Designing a Small Binder for Yeast POP5

How can a small protein grip a surface that mixes hydrophobic side chains, acidic groups and exposed backbone? It must cover the greasy parts while giving any buried polar group a partner. That is the problem posed by POP5, a protein subunit of ribonucleases P and MRP from Saccharomycetaceae. The structures here are models, so every effect on binding is computed rather than measured.

The target sequence is: MVRLKSRYVLFEIIYPPESMAEAELDRMDDVMMGFHKSTRNYHEINSKTILQEIRRVVQYNFGDLGSGQLTSLLHLKYFSNATSTGILRCHREDLNILLTTLALVNKIGDCEGIILNPVKVSGTIKKLEQYAIRRNHNFINALKRFELNKMKISEMNMESSTFENEIRDIPMDSEDN

The 69-residue starting binder is: MPRARLPENIRSYRRNGRLYTSAVPPEEPGAFENARITAEYYERDGVKYLRLTIETPDGERAELDSVLE

In silico complex, binder last:
Amino acid sequence: MVRLKSRYVLFEIIYPPESMAEAELDRMDDVMMGFHKSTRNYHEINSKTILQEIRRVVQYNFGDLGSGQLTSLLHLKYFSNATSTGILRCHREDLNILLTTLALVNKIGDCEGIILNPVKVSGTIKKLEQYAIRRNHNFINALKRFELNKMKISEMNMESSTFENEIRDIPMDSEDN
Amino acid sequence: MPRARLPENIRSYRRNGRLYTSAVPPEEPGAFENARITAEYYERDGVKYLRLTIETPDGERAELDSVLE
């Protein structure tokens, strides 16, 4: 008997640079770049629209038969526009299809040119929580290195605390692996 | 009809020494139906990458890279 196990994918949204010099882009942390760009299309990118587009792309490219299990069992467990990060859940056997689908998404609503980048894959959501918190601390340190606006740093510290609490409050699934 | 079924990288953003890419799917629906997808994890200059290999039943092959960390 095959036992289906879950996989969780921490992903981030990478927004296109519109007027940044290449050297400036090279200096920015991935999370900071995502945060900076998300303010332009904040309202169109949310849990509903992200999941709708992922399901549309998987069904379009893999067909209904090849995508049926993935689309029916795919969950967006968490998303924060403030950090442009989210957590997806799928079955272990569907992970490679999901990862490929993330690489194929390049718009959500009218927000074009985006990348859904997989940051970390885990068999349990708790490991992703731990990783996300550590990553957020590195993001704050990166802001200090780039001497970004002090108002933004204070705002991110507040939103980081909210983000971490929201992640810790995600209900545990009954069969994580 | 043209054999433009495999994805091509069309966007690249360099951030903090990392190269992020995305691909545009072929315009034909079902281009990856029955495709075999394998994942390979590798590291370059301290950055972890995910390489996805897509192999269609027709024998066409594409590789997509993503930054994992």
């Amino acid at each position: 008997m095959v036992r289906l196990k879950s996989r969780y994918v921490l992903f981030e949204i990478i927004y296109p640079p519109e007027s940044m010099a290449e050297a400036e882009l090279d200096r920015m942390d991935d999370v900071m770049m995502g945060f900076h760009k998300s303010t332009r299309n904040y309202h169109e990118i949310n849990s509903k629209t992200i999941l709708q587009e992922i399901r549309r792309v998987v069904q379009y490219n893999f067909g209904d038969l090849g995508s049926g299990q993935l689309t029916s069992l795919l969950h967006l467990k968490y998303f924060s526009n403030a950090t442009s990060t989210g957590i997806l859940r799928c079955h272990r056997e569907d992970l490679n299809i999901l990862l490929t689908t993330l690489a194929l998404v390049n718009k959500i609503g009218d927000c074009e040119g985006i990348i859904l980048n997989p940051v970390k894959v885990s068999g349990t959501i708790k490991k992703l929580e731990q990783y996300a918190i550590r990553r957020n601390h590195n993001f704050i340190n990166a802001l200090k290195r780039f001497e970004l606006n002090k108002m933004k740093i204070s705002e991110m510290n507040m939103e980081s605390s909210t983000f971490e609490n929201e992640i810790r409050d995600i209900p545990m699934d009954s069969e994580d692996n | 009809m043209p054999r433009a079924r495999l994805p091509e990288n069309i966007r690249s953003y360099r951030r903090n020494g990392r190269l992020y890419t995305s691909a545009v799917p072929p315009e034909e629906p079902g281009a990856f139906e029955n495709a075999r997808i394998t994942a390979e994890y590798y590291e370059r200059d301290g950055v972890k990458y995910l390489r996805l290999t897509i192999e269609t039943p027709d024998g066409e092959r594409a590789e997509l890279d993503s930054v994992l960390e």

Each variant is built from and compared with the reference, the best design so far, initially the starting binder. Mutations are always in the binder.

Tyr13 lies against the target's Ile14, Pro16, Pro17 and Ile115 and hydrogen-bonds to its Gly113 backbone, while Arg15 touches target Met33. Do Tyr13Met and Arg15Phe leave affinity intact? No, predicted affinity drops sharply. Met13 keeps only Pro16 and Ile115, and Phe15 shifts to target Met32. Losing tyrosine's ring and hydroxyl plausibly contributes.

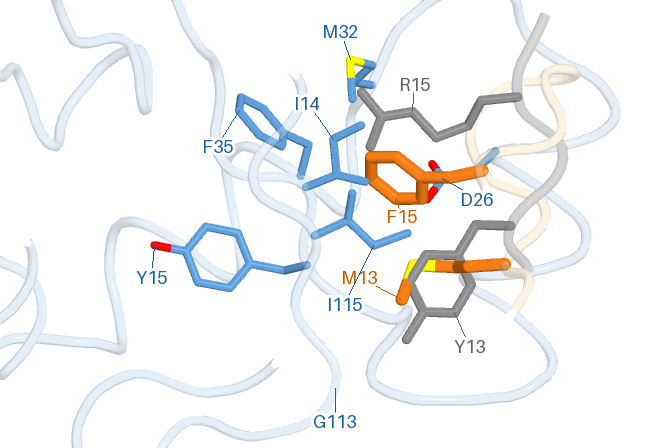
Tyr13Met and Arg15Phe near target Met32, Gly113 and Ile115, with old side chains gray, new ones orange and target residues blue. Dashes in these pictures mark polar contacts in a single prediction; the discussion ignores those that don't recur across predictions.

Arg14 rests on target Asp26, and Leu68 on target Pro118. Is binding preserved in the Arg14Glu, Leu68Lys variant? Yes, predicted binding is essentially preserved, though the reference stays. Glu14 forms a salt bridge with target Arg27, and Lys68 grazes target residues 118 to 121. Both positions may be tolerant, or their effects may cancel.

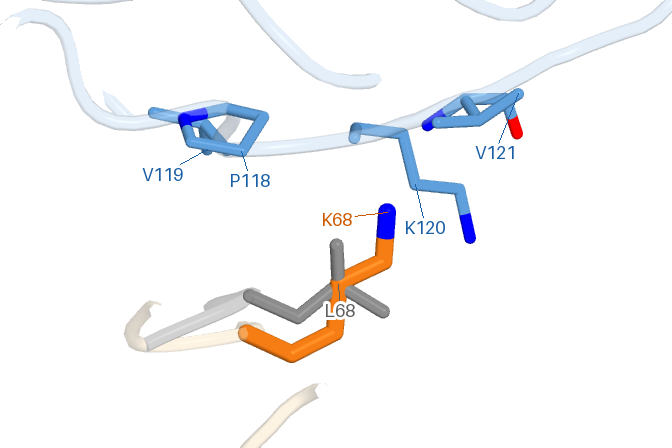
Leu68Lys beside target Pro118, Val119, Lys120 and Val121.

Glu27 bonds through its backbone to target Tyr60, and Phe32 contacts target Asn61, Phe62 and Leu104. Do Glu27Ala and Phe32His leave binding intact? No, they severely impair modelled binding. Ala27 touches Tyr60 without the hydrogen bond, and His32 loses Leu104. Polar histidine may suit this greasy patch poorly.

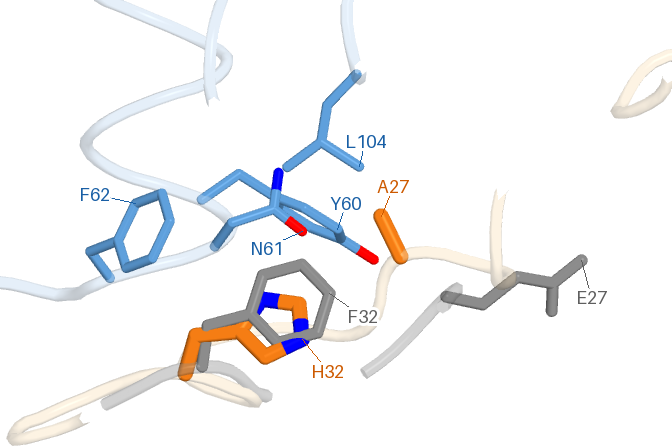
Phe32His and Glu27Ala with target Tyr60, Asn61, Phe62 and Leu104.

Arg15 touches target Met33, while Ile37 nestles among target Phe62, Asn96, Ile97 and Thr100. Do Arg15Phe and Ile37Ser confer improved recognition? No, predicted recognition worsens greatly. Phe15 reaches target Ile14, Met33 and His36, but Ser37 retains only Asn96. Serine probably leaves a hydrophobic hollow unfilled, although Arg15Phe may share the cost.

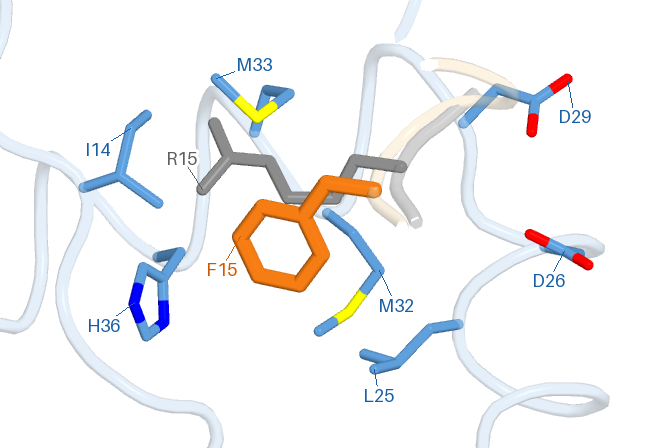
Arg15Phe near target Ile14, Met33 and His36.

Val24 and Pro26 skim the target, Pro25 meets its Leu104, and Glu69 its Tyr131. Do Val24Asn, Pro25Ala, Pro26Phe and Glu69Met leave affinity intact? No, predicted affinity falls steeply, and no reliable complex emerges. Removing two prolines may loosen the binder's loop.

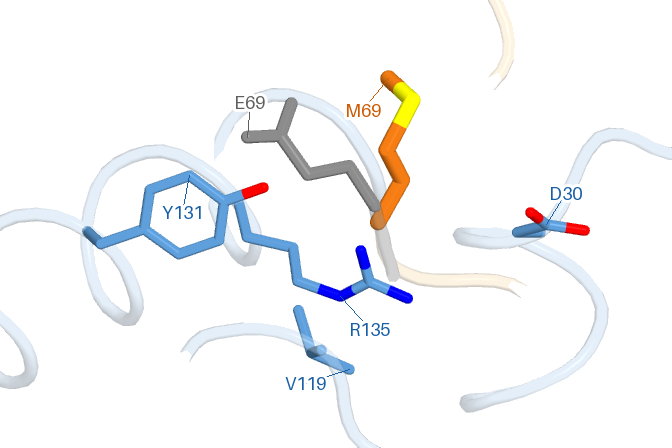
Glu69Met with target Val119, Tyr131 and Arg135.

Gly30 and Phe32 pair backbones with target Tyr60 and Asn61, and the Phe32 ring reaches target Phe62 and Leu104. Is binding preserved with Gly30Ser and Phe32Leu? It is predicted to be preserved and improved, so this variant becomes the reference. Both backbone bonds survive, and Leu32 keeps Asn61 and Phe62 but not Leu104. Leucine may fit more comfortably, though the contacts do not explain the gain.

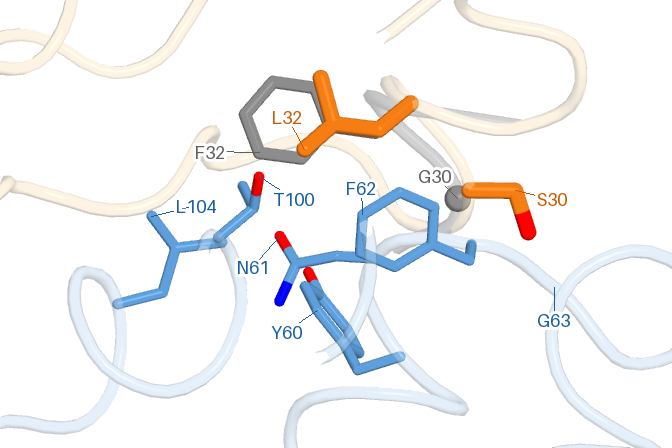
Phe32Leu and Gly30Ser with target Tyr60, Asn61, Phe62 and Leu104.

Ala31 and Leu32 both bond to the backbone of target Asn61. Do Ala31Gln and Leu32Phe leave binding intact? No, they impair predicted binding. The bonds persist and Phe32 regains target Leu104, so an extra contact is no guarantee. This fits a preference for leucine, but Gln31 could also be responsible.

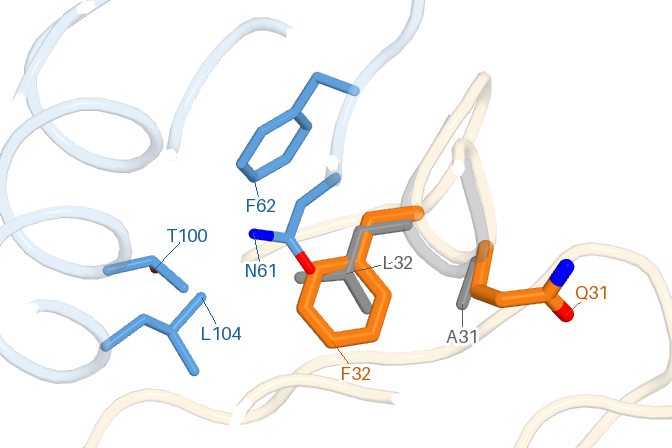
Leu32Phe and Ala31Gln near target Asn61, Phe62 and Leu104.

Arg11 touches target Gly113 and Asn16 target Asp30, while Ala39 and Tyr41 brush the target helix around Asn96 and Leu99. Do Arg11Asn, Asn16Phe, Ala39His and Tyr41Pro improve recognition? No, computed recognition is far poorer, with no convincing bound arrangement. Proline lacks a backbone NH and may disrupt the binder's third strand.

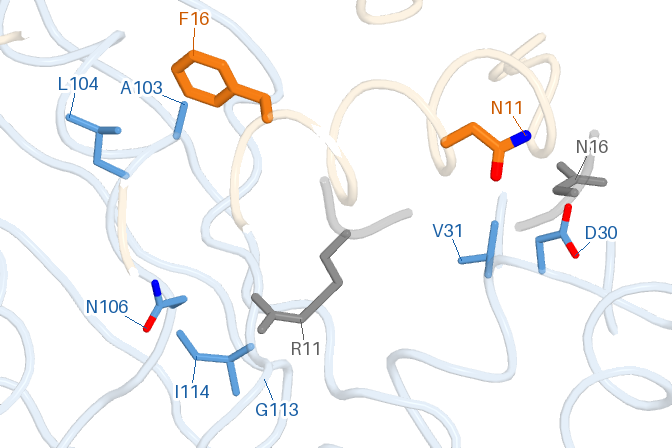
Asn16Phe and Arg11Asn overlaid on the reference pose, near target Asp30, Asn106 and Gly113.

Leu64 lightly touches target Thr100 and Ala103, and Leu68 rests on target Pro118. Do Leu64Ile and Leu68His leave affinity intact? Yes, predicted affinity is about the same, and the reference stays. Ile64 settles against Ala103, while His68 hydrogen-bonds to the backbone of target Pro118 and Val119. Position 68 again appears to accept polar residues.

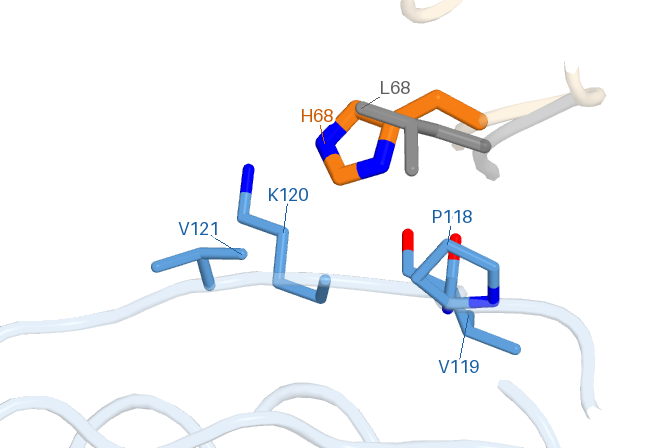
Leu68His beside target Pro118, Val119 and Lys120.

Arg14 contacts target Asp26, Glu28 and Pro29 adjoin target Tyr60, and Leu50 meets target Leu99. Is binding preserved with Arg14Lys, Glu28Asp, Pro29Asp and Leu50Val? No, predicted binding is greatly reduced, and the binder's placement is uncertain. Aspartate may substitute poorly for proline against an aromatic ring, and valine may fall short of Leu99.

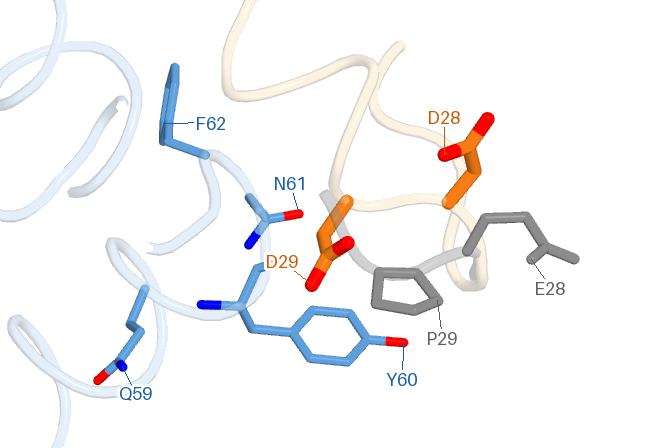
Pro29Asp and Glu28Asp overlaid on the reference pose, near target Tyr60 and Asn61.

Pro29 leans on target Tyr60, and Leu52 covers target Leu99 and Thr100. Do Pro29Asn and Leu52Ala leave binding intact? No, modelled binding suffers badly, leaving no trustworthy pose. Both mutations remove hydrophobic surface, and either could also destabilize the binder.

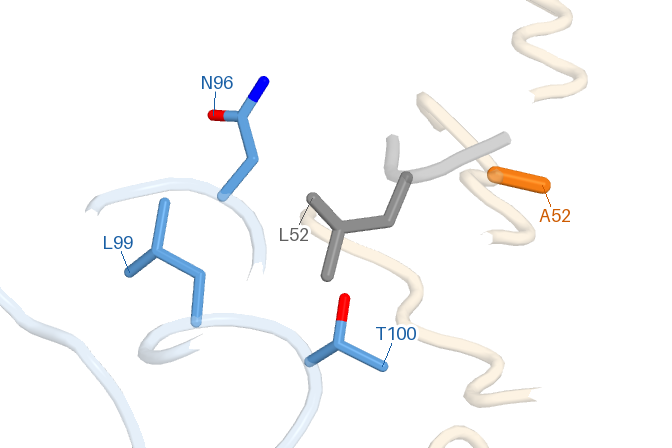
Leu52Ala overlaid on the reference pose, facing target Asn96, Leu99 and Thr100.

Glu27 has its backbone bond to target Tyr60, and Leu50 sits on target Leu99. Do Glu27Lys and Leu50Arg improve recognition? No, predicted recognition worsens markedly. Both contacts remain, but binder Val67 and Leu68 lose hold of target Asn117 and Pro118. A long, charged side chain beside Leu99 may disturb this neighboring region.

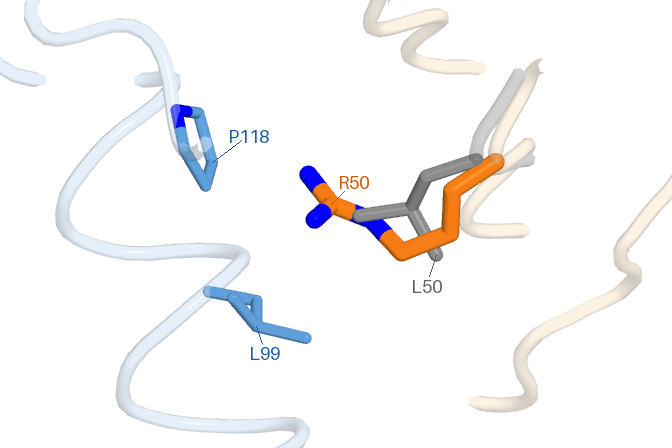
Leu50Arg with target Leu99 and Pro118.

Ser30 and Ala31 pair backbones with target Tyr60 and Asn61. Do Ser30Asp and Ala31Pro leave affinity intact? No, expected affinity plunges, and no dependable complex is found. Proline cannot donate a backbone hydrogen bond and restricts the loop's shape, either of which could spoil the pairing.

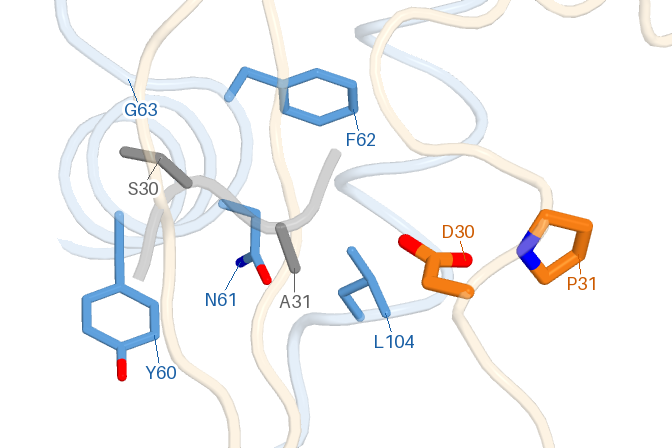
Ser30Asp and Ala31Pro overlaid on the reference pose, beside target Tyr60, Asn61 and Phe62.

Pro29 rests on target Tyr60, while Glu69 touches target Tyr131 and pairs backbones with target Val119. Is binding preserved with Pro29Met and Glu69Lys? No, predicted binding is much weaker, without a settled pose. Even a hydrophobic replacement may lack proline's rigidity, though reversing the charge near target Lys120 could also hurt.

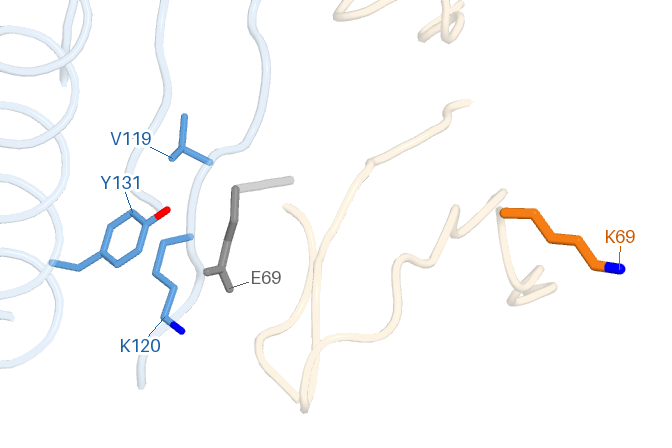
Glu69Lys overlaid on the reference pose, near target Val119, Lys120 and Tyr131.

Glu8 has no steady partner, Asn16 touches target Asp30, Ser30 bonds to target Tyr60, and Ser66 meets target Pro118. Do Glu8Leu, Asn16Ser, Ser30Gly and Ser66Gln leave binding intact? Yes, and they improve predicted binding, making this the new reference. Ser16 hydrogen-bonds to the backbone of target Met28 and touches its Asp29 and Asp30, while binder Arg18 forms a salt bridge with Asp30. Leu8 grazes target Leu104, and Gly30 and Gln66 keep the earlier contacts. A better fit to the acidic stretch is plausible, but no mutation is tested alone.

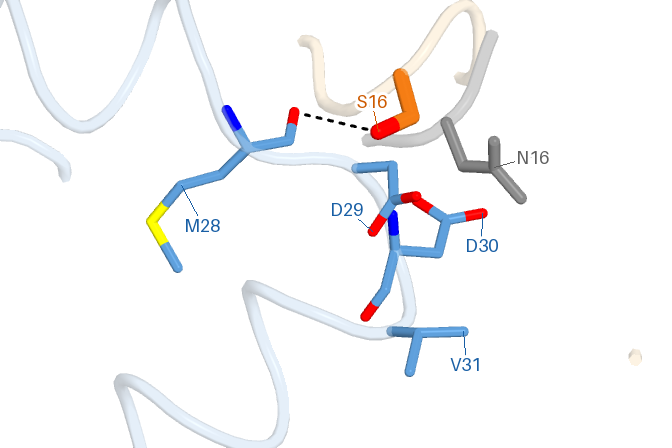
Asn16Ser beside target Met28, Asp29 and Asp30.

Arg15 now bonds to the backbone of target Tyr15 and lies along its Pro17 and Met33, while Leu32 contacts target Asn61 and Phe62. Do Arg15Val and Leu32Val improve recognition? No, modelled recognition deteriorates sharply, with no credible pose. Valine probably lacks the reach for these sites, and its side chain cannot hydrogen-bond.

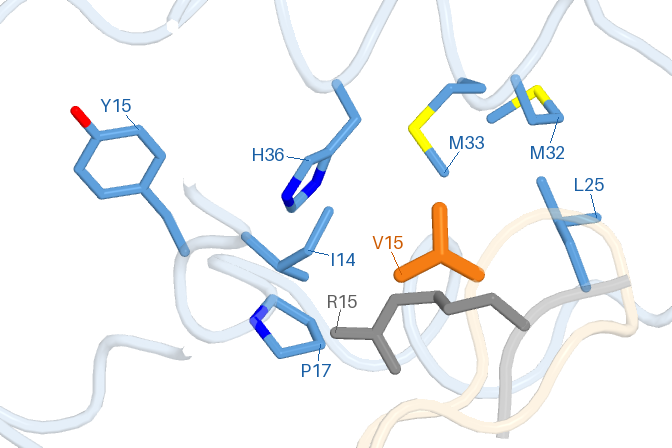
Arg15Val near target Tyr15, Pro17 and Met33.

Arg15 holds the same partners, and Arg18 pairs with target Asp30. Do Arg15Ala and Arg18Tyr leave affinity intact? No, predicted affinity drops. Neither new residue makes steady contact, and binder Ser16 loses its bond to target Met28. The arginines' length and charge likely help secure this region.

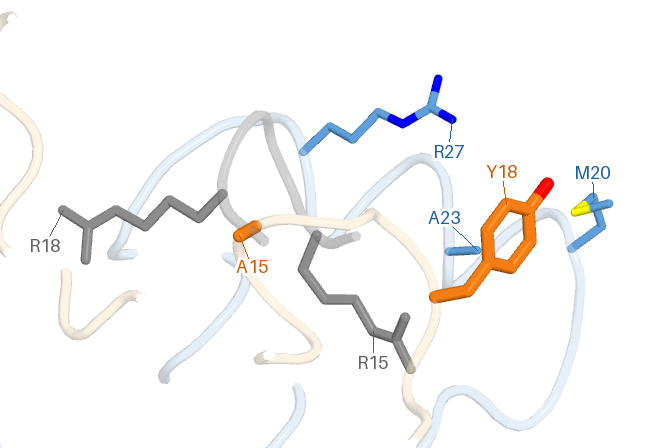
Arg15Ala and Arg18Tyr, with the old binder overlaid on the new pose, near target Met20, Ala23 and Arg27.

Tyr13 covers target Pro16, Pro17 and Ile115 and bonds to its Gly113, while Leu32 lies against target Phe62. Is binding preserved with Tyr13Asp and Leu32Glu? No, predicted binding is drastically reduced, and the model cannot place the binder reliably. Burying carboxylates against hydrophobic surfaces is probably costly.

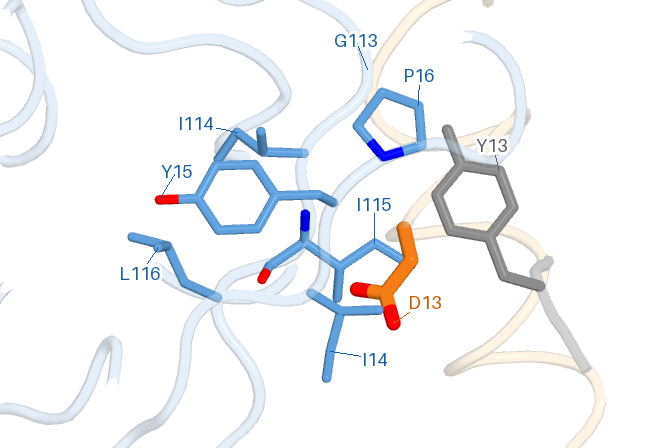
Tyr13Asp overlaid on the reference pose, near target Pro16, Gly113 and Ile115.

The best design therefore carries Glu8Leu, Asn16Ser, Phe32Leu and Ser66Gln, with position 30 back to glycine. It is predicted to bind far better than the starting binder, through a confidently modelled interface.

Its sequence is: MPRARLPLNIRSYRRSGRLYTSAVPPEEPGALENARITAEYYERDGVKYLRLTIETPDGERAELDQVLE

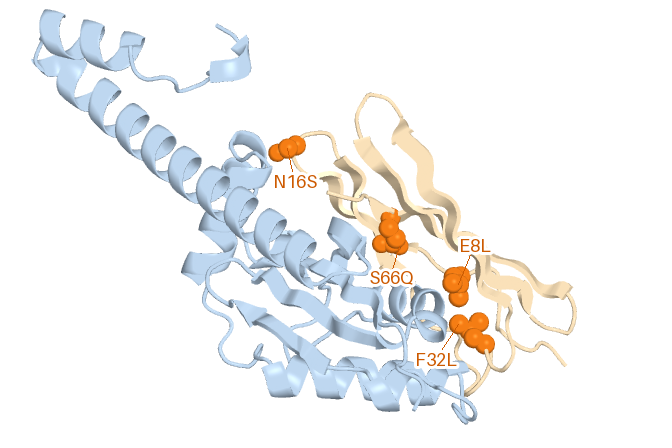
The final complex, with the target pale blue, the binder pale orange and side chains that differ from the start as orange spheres.

What does POP5 want from a binder? Mutations always come in groups here, so preferences at single positions remain inferences. The predictions favor hydrophobic Ile37, Leu50 and Leu52 against the target helix spanning Asn96 to Thr100, and leucine at 32 against target Phe62. They favor a loop that keeps Pro25 and Pro29, with small residues at 30 and 31 pairing backbones with target Tyr60 and Asn61.

Elsewhere they favor the ring and hydroxyl of Tyr13, the long hydrogen-bond donor Arg15, and a small polar Ser16 with a positive Arg18 beside target Asp30. Positions 14, 64 and 68 appear more forgiving. The predictions argue against shrinking or charging the hydrophobic anchors, removing the loop prolines, replacing Glu69, and putting proline into a strand or at a backbone pairing.